# Antibody variants against a RusA family endodeoxyribonuclease

The target is a RusA family crossover junction endodeoxyribonuclease from Clostridia, possibly a single domain of it. The site spans a set of strands and their neighboring loops, with charged, aromatic and aliphatic side chains.

Target sequence: MAKFKPSEPYKSGVRLITKWCFPRGKHQDGEYRTTKPDTDNLQKMLKDCMTALGFWSDDAFVASEICEKFWAEVSGIYIKVEML

Starting antibody Fv: VH: QVQLQQSDAELVKPGASVKISCKASGYTFTHFEIHWAKQKPEQGLEWIGYIWPKYGIIKYNEKFKGKATLTADKSSSTAYMQLNSLTSEDSAVYFCKRFASAHWGQGTTLTVSS VL: DIQMTQSPASLSVSVGETVTITCRASENIYNGLAWYQQKQGKSPQLLVYAASILLDGVPSRFSGSGSGTQYSLKINSLQSEDFGSYYCQHYYFDTYTFGGGTRLEIK

Here is the predicted structure of the unmutated complex.
């Protein structure tokens, strides 16, 4: 996580894009996950971590968020930061 | 079951353009990016870029900016890659692949011949 | 950009032997690494993702390991159907880089 932070904190607004892909089990691959955990809890946890690691001085710089929660064949947390 | 069906092999002249298609089925097309990769004969794989149809978000490998253009048609569940100003260096097999999946298209062979 | 250095480039081994293929990333990639097998004329087939998670249906003789910048694919008790090319790929944090590949030939 820390390695992917910019050499200096972001100084303008950003879009935080995340995909939370959970092991699908019996669920259809690519189906939205509509059970806990809640997306707002996931995003808060992630943004707190990213702020502590120095991606930005305050998560108020995150002006735009895309958060998707899926059941998927290849699970993981996929993160992108775009400068606005 | 997730499937990615690519368009047929192409034989084209230098300087031309080609548009390769990747038709997706077995999942909701707009949910995930479609990635593209290049493989020259008997060589390794190079990542080209992706398009995420729901948001129109596109990313290119810098090497392919200006060479490749990625688009998607949500109504037909089809992703496209256009390759411009073709040279013999563009002769390769091109694959599409869905994000977060084991599934690849079967590949489309492009031959650029003078 | 993250560079992936895969070794060896080619390898000749006998059926029944154990093979290890390695990938080194230029920076820590936090286990965001996949291993693919590719038969001549075919699409790549996913074997391992997240460095160590074996895809369902892949034989248990395949295993992935590593962390940080160093990752390995191990094939125990090689079978004749295992020959082909192998690629690692970094795919985490919106970056995507393939290793140079390893051609595995059955002696």
């Amino acid at each position: 996580m820390a390695k992917f932070k910019p050499s200096e904190p972001y100084k303008s607004g950003v879009r935080l894009i995340t995909k939370w892909c959970f092991p699908r089990g019996k669920h259809q691959d690519g189906e939205y996950r509509t059970t806990k955990p809640d997306t707002d809890n996931l995003q808060k946890m992630l943004k707190d971590c990213m702020t502590a690691l120095g991606f930005w001085s305050d998560d108020a710089f995150v002006a735009s968020e895309i958060c998707e929660k899926f059941w998927a064949e290849v699970s993981g947390i996929y993160i992108k930061v775009e400068m606005l | 079951q997730v499937q990615l069906q690519q368009s047929d092999a192409e034989l084209v002249k230098p300087g031309a353009s080609v548009k390769i298609s990747c038709k997706a089925s077995g999942y909701t097309f707009t949910h995930f990016e479609i990635h593209w990769a290049k493989q020259k004969p008997e060589q390794g794989l190079e990542w080209i870029g992706y398009i995420w149809p729901k948001y129109g978000i596109i990313k290119y490998n810098e090497k392919f900016k200006g060479k490749a253009t990625l688009t998607a048609d949500k109504s037909s569940s089809t992703a496209y890659m256009q390759l411009n100003s073709l040279t013999s260096e563009d002769s390769a097999v091109y694959f599409c692949k869905r994000f977060a999946s084991a599934h690849w298209g079967q590949g489309t062979t492009l031959t650029v011949s003078s | 950009d993250i560079q992936m250095t895969q070794s060896p480039a080619s390898l000749s081994v006998s059926v029944g032997e154990t093979v290890t293929i390695t990938c080194r990333a230029s920076e820590n990639i936090y286990n965001g690494l996949a291993w693919y097998q590719q038969k001549q004329g075919k699409s790549p087939q996913l074997l391992v993702y997240a460095a160590s998670i074996l895809l369902d249906g892949v034989p248990s003789r395949f295993s992935g390991s590593g962390s940080g910048t160093q990752y390995s694919l191990k094939i125990n008790s090689l079978q004749s159907e295992d020959f082909g090319s192998y690629y690692c790929q970094h795919y985490y944090f919106d970056t995507y880089t393939f290793g140079g590949g390893t051609r595995l030939e059955i002696k």

Every structure and outcome here comes from prediction, with no laboratory measurement behind it. Numbering runs sequentially along each chain. Antibody residues are labelled heavy or light, and all others belong to the target. Each variant is built on, and compared with, the incumbent, the best design so far.

## Heavy E33Y

Heavy Glu33, in CDR-H1, forms a salt bridge with target Lys19. With E33Y, the binder is predicted to hold the target far less firmly, and the starting design stays. The complex cannot be placed with confidence, so there are no new contacts to read. Replacing the counter-charge to Lys19 with a bulky, neutral ring is a plausible cause.

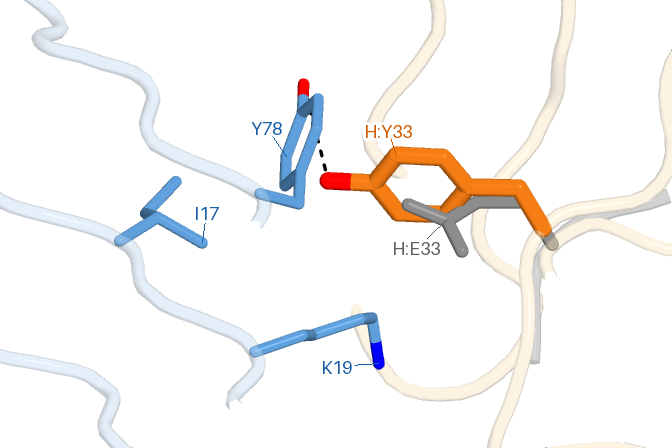
Heavy E33Y with target Ile17, Lys19 and Tyr78, showing the old side chain in gray, the new one in orange and target residues in blue. Each close-up shows one of several predicted models, with close polar atoms joined by dashes; the text goes by what most predictions agree on, which may be fewer bonds.

## Heavy F99Y

Heavy Phe99, in CDR-H3, rests against target Lys19 and Tyr78. The F99Y change leaves predicted affinity essentially unaltered and is not kept. Tyrosine touches only Tyr78. Heavy Glu33 gains a salt bridge to Lys80, while heavy Tyr55 loses Glu68 and heavy Ala102 loses its hydrogen bond to Glu73. These shifts may cancel.

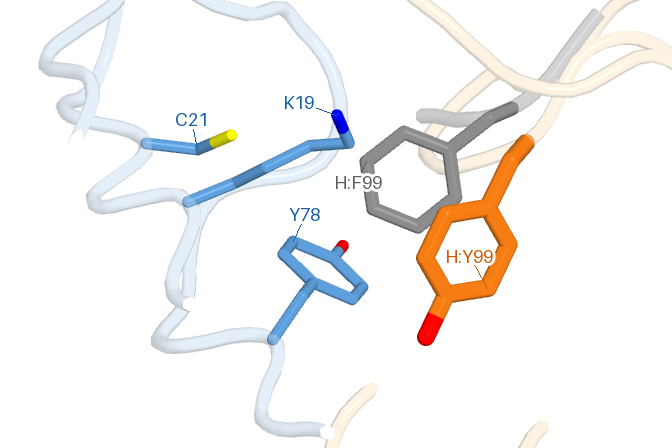
Heavy F99Y with target Lys19, Cys21 and Tyr78.

## Heavy F99L

The same heavy Phe99, beside target Lys19 and Tyr78, becomes leucine. The variant's predicted affinity rises above the incumbent's, and F99L is carried forward. Leucine touches Tyr78, and the surrounding contacts shift much as they do with tyrosine, except that heavy Ala102 keeps its bond to Glu73. A smaller aliphatic side chain may let CDR-H3 settle better than either ring does.

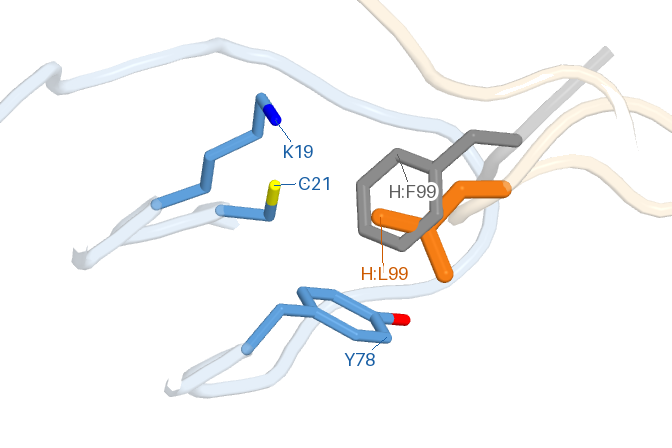
Heavy F99L with target Lys19, Cys21 and Tyr78.

## Heavy H31S + A102L

Heavy His31 hydrogen-bonds to the backbone of target Gly30 and touches Tyr32 and Phe70. Heavy Ala102 meets Glu73 and bonds to it through its own backbone. If both mutations are made, binding is expected to be poorer, so the incumbent stands. Heavy Ser31 retains only Phe70, and heavy Leu102 touches Glu73 without the bond. Either lost hydrogen bond could contribute.

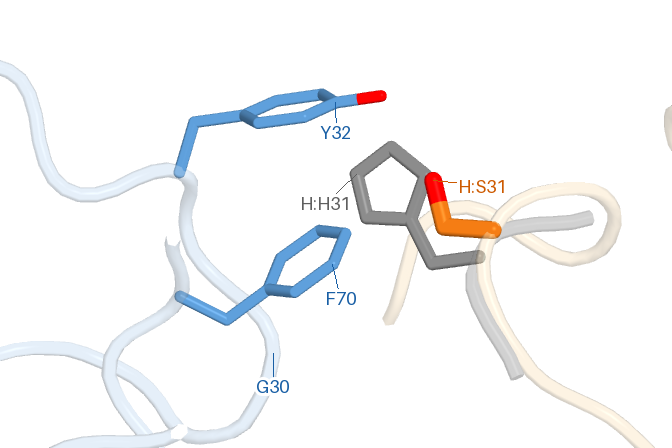
Heavy H31S with target Gly30, Tyr32 and Phe70.

## Light Y30F + Y92W

Light Tyr30, in CDR-L1, and light Tyr92, in CDR-L3, both touch target Phe4. With Y30F + Y92W, the modelled binder holds the target about as firmly, and neither is kept. Light Phe30 moves to Met1, and light Trp92 reaches Met1, Phe4 and Ile79, while light Tyr49 loses a hydrogen bond to Ser75. Broader hydrophobic contact around the target's N-terminus seems to bring no net gain.

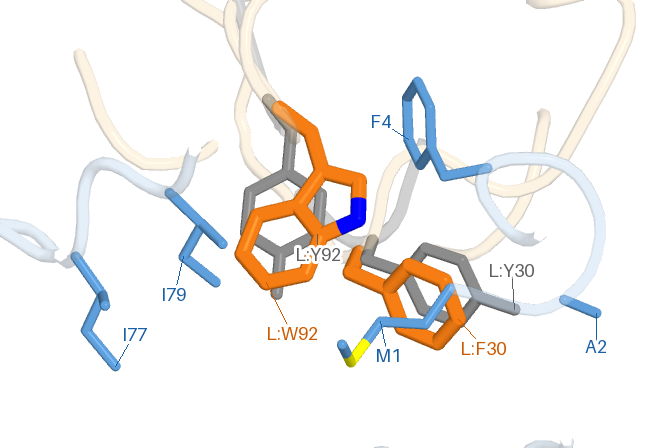
Light Y30F + Y92W with target Met1, Phe4 and Ile79.

## Light L55F

Light Leu55, in CDR-L2, lies against target Glu73. The L55F change makes little difference to computed affinity and is set aside. Phenylalanine meets the same residue. Heavy Ser101 gains a hydrogen bond to Glu73, but bonds to Lys80 and Ser75 disappear elsewhere, perhaps offsetting it.

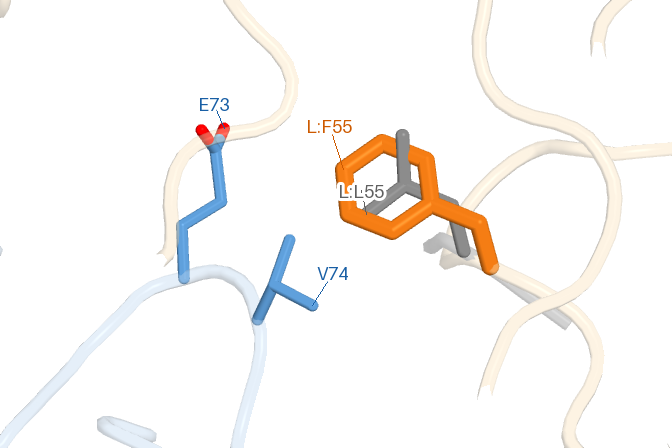
Light L55F with target Glu73 and Val74.

## Heavy S101F

Heavy Ser101, in CDR-H3, only grazes target Asp29, Glu73 and Val74. The S101F variant's predicted affinity sinks far below the incumbent's, and it is dropped. The ring finds no stable partner, and other heavy-chain contacts with Asp29, Cys21 and Lys80 vanish. A large hydrophobic group probably fits badly between these acidic loops and disturbs the pose.

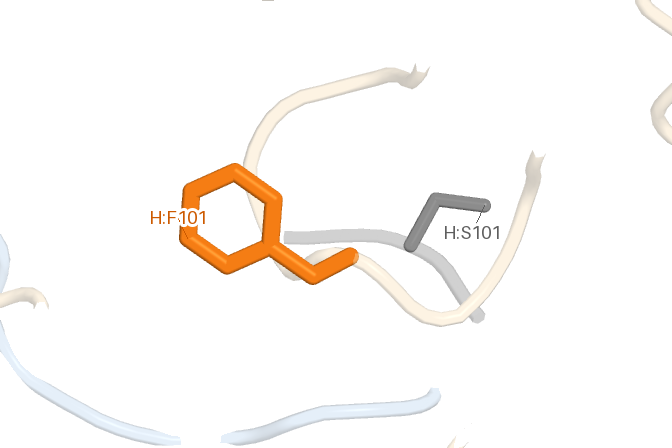
Heavy S101F, with the old binder laid onto the new pose and no target residue near enough to draw.

## Heavy F32L + light Y30R + L55F + F93M

Heavy Phe32 touches target Lys19, Cys21, Gly30 and Phe70. Light Tyr30 meets Phe4, light Leu55 meets Glu73, and light Phe93 sits among target Phe4, Met50, Phe55 and Ile79. If these mutations are made together, binding is predicted to be better, and all four enter the incumbent.

Heavy Leu32 keeps only Phe70, light Arg30 moves to Leu53, and light Phe55 adds Val74. Light Met93 trades Met50 for Val81, and its flexibility may suit this hydrophobic patch. Heavy Trp52 gains Ile66 and Glu68, while the heavy chain lets go of Lys80. No single mutation can take the credit, and L55F alone has already proved neutral in the model.

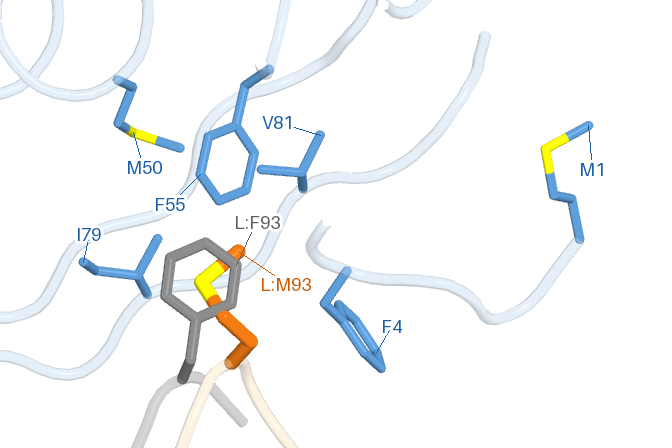
Light F93M with target Phe4, Met50, Phe55, Ile79 and Val81.

## Heavy E33D + light G32S

Heavy Glu33 pairs with target Lys19, while light Gly32 has no lasting target contact. With E33D + G32S, the binder is predicted to hold the target more firmly, and both are carried forward. Heavy Asp33 preserves the salt bridge, and light Ser32 remains out of contact. The shorter acid might fix the bridge more tightly, or serine might stiffen CDR-L1, but the contacts do not explain the gain.

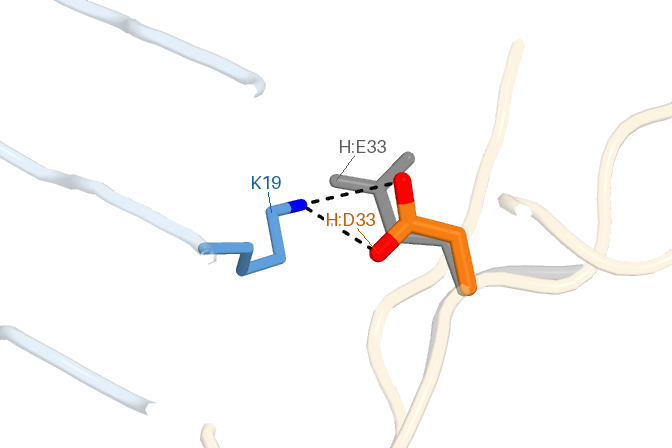
Heavy E33D with target Lys19.

## Heavy R98I + light E27H

Heavy Arg98, in CDR-H3, forms a salt bridge with target Asp29, and light Glu27 has no consistent partner. The change greatly decreases predicted affinity and is discarded. Neither new side chain engages the target, although heavy Gly26 and Tyr27 pick up contacts around Gln28. The missing salt bridge is the likelier cause, but it is not tested alone.

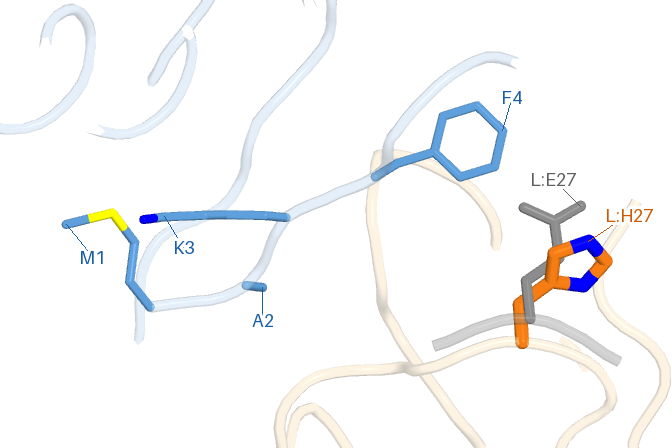
Light E27H with target Met1, Ala2, Lys3 and Phe4.

## Heavy L32F + A102S + light R30Y + F55L

Heavy Leu32 touches target Phe70, and the heavy Ala102 backbone bonds to Glu73. Light Arg30 meets Leu53, and light Phe55 covers Glu73 and Val74. This variant's affinity probably falls below the incumbent's, and it is not kept.

Heavy Phe32 regains Cys21 and Gly30, heavy Ser102 adds a hydrogen bond to Glu73, and light Tyr30 returns to Phe4. Light Leu55 and Leu46 both lack contact with Val74, and heavy Lys59 comes close to the like-charged Lys80. Those changes may outweigh the additions, though the mutations cannot be separated.

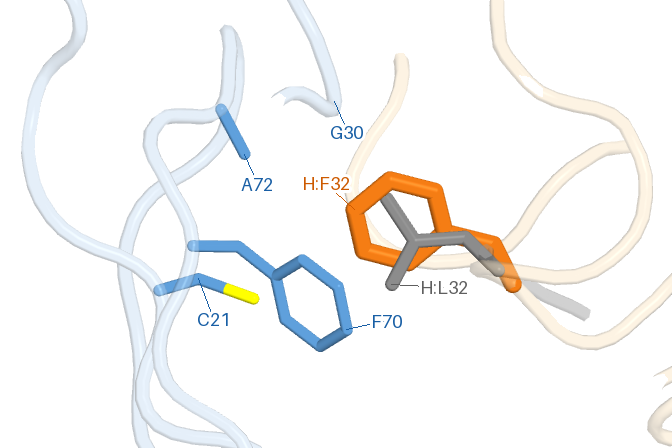
Heavy L32F with target Cys21, Gly30, Phe70 and Ala72.

## Light E27F

Light Glu27, in CDR-L1, makes no sustained contact with the target. If E27F is made, binding is likely to be comparable, so the incumbent stays. The ring reaches target Lys3 and Phe4. As with Y30F + Y92W, extra contact at the N-terminus seems worth little, possibly because that segment is mobile.

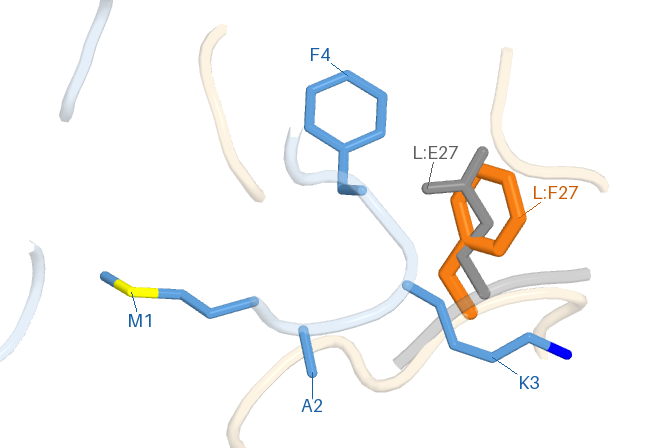
Light E27F with target Met1, Ala2, Lys3 and Phe4.

## Light F55W

Light Phe55 lies across target Glu73 and Val74. With F55W, the binder is expected to hold the target just as firmly, and phenylalanine is retained. Tryptophan touches the same residues, suggesting room for a larger ring but nothing more for it to reach.

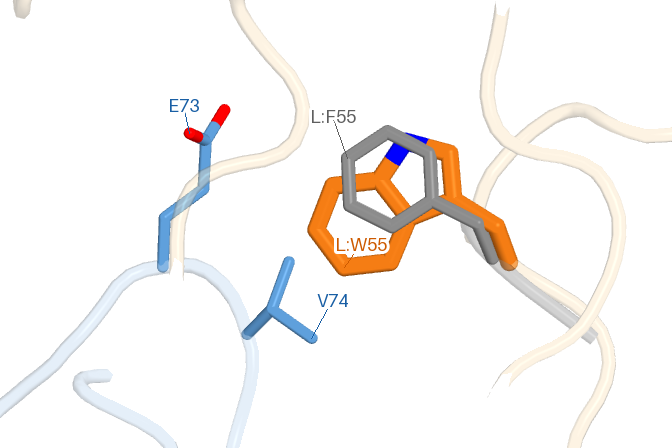
Light F55W with target Glu73 and Val74.

## Heavy L99F + light F55L

Heavy Leu99 now touches target Lys19 and Tyr78, and light Phe55 touches Glu73 and Val74. Restoring both starting residues sharply decreases computed affinity, and the incumbent stands. Heavy Phe99 keeps the same partners, but heavy Ala100 loses Cys21 and Tyr78, heavy Ser101 loses its bond to Glu73, and light Leu55 misses Val74. The ring may displace its CDR-H3 neighbors, in line with the earlier F99L result, although F55L could contribute.

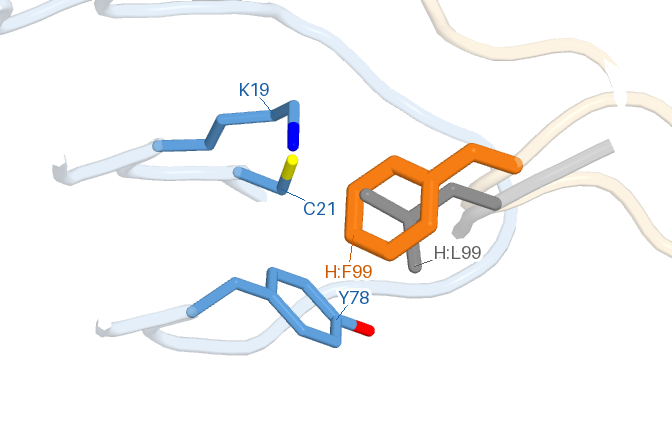
Heavy L99F with target Lys19, Cys21 and Tyr78.

## Heavy L32R + R98K

Heavy Leu32 rests on target Phe70, and heavy Arg98 pairs with Asp29. The variant's predicted affinity drops far below the incumbent's, and it is discarded. Heavy Arg32 still touches Phe70 and adds a hydrogen bond to the Trp71 backbone. Heavy Lys98 keeps the salt bridge, while heavy Val2 loses Asp29. Charge beside Phe70 may be costly, or lysine may lack arginine's reach and geometry. The contacts do not settle which.

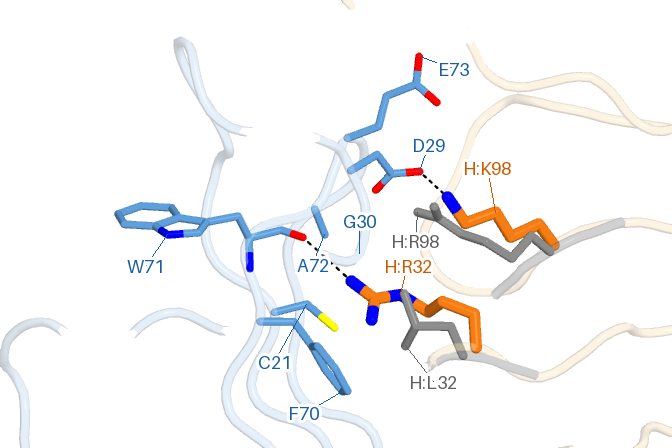
Heavy L32R + R98K with target Asp29, Phe70 and Trp71.

## The overall best design

The best design is the incumbent established by heavy E33D + light G32S. It carries heavy F32L + E33D + F99L and light Y30R + G32S + L55F + F93M. Its interface is confidently modelled, and its predicted binding is far better than that of the start.

Final sequences: VH: QVQLQQSDAELVKPGASVKISCKASGYTFTHLDIHWAKQKPEQGLEWIGYIWPKYGIIKYNEKFKGKATLTADKSSSTAYMQLNSLTSEDSAVYFCKRLASAHWGQGTTLTVSS VL: DIQMTQSPASLSVSVGETVTITCRASENIRNSLAWYQQKQGKSPQLLVYAASILFDGVPSRFSGSGSGTQYSLKINSLQSEDFGSYYCQHYYMDTYTFGGGTRLEIK

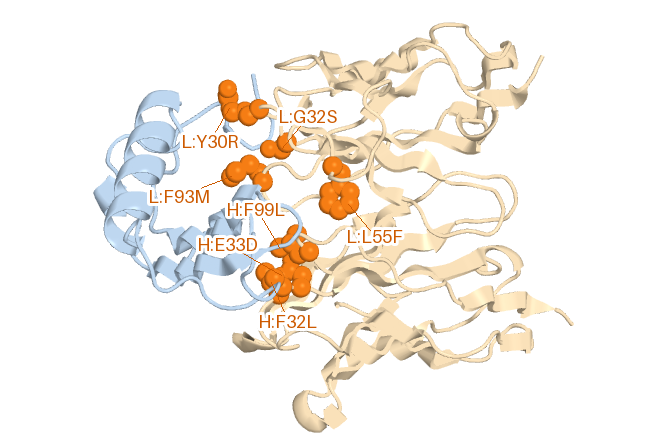
The final complex, with the target in pale blue, the binder in pale orange and side chains that differ from the start as orange spheres.

## What this target wants

The predictions favor complementary charges: an acid at heavy 33 for target Lys19, and arginine at heavy 98 for Asp29. Heavy Lys54 to Glu68 and light Asp94 to Lys80 complete the pattern, though neither is varied.

They also favor a compact CDR-H3, with leucine at heavy 99 against Tyr78 and small residues at heavy 100 to 102 along Glu73 and Val74. Heavy His31 and Leu32 cover Phe70, and the unvaried heavy Trp52 and Tyr55 cover Ile66 and Glu68. Light Met93 meets the hydrophobic patch around Ile79, and light 55 accepts either phenylalanine or tryptophan.

The predictions argue against aromatic rings at heavy 33, 99 and 101. Replacing heavy Arg98 also looks risky, although it is only tested alongside other mutations. Added contact with the target's N-terminus offers little predicted benefit.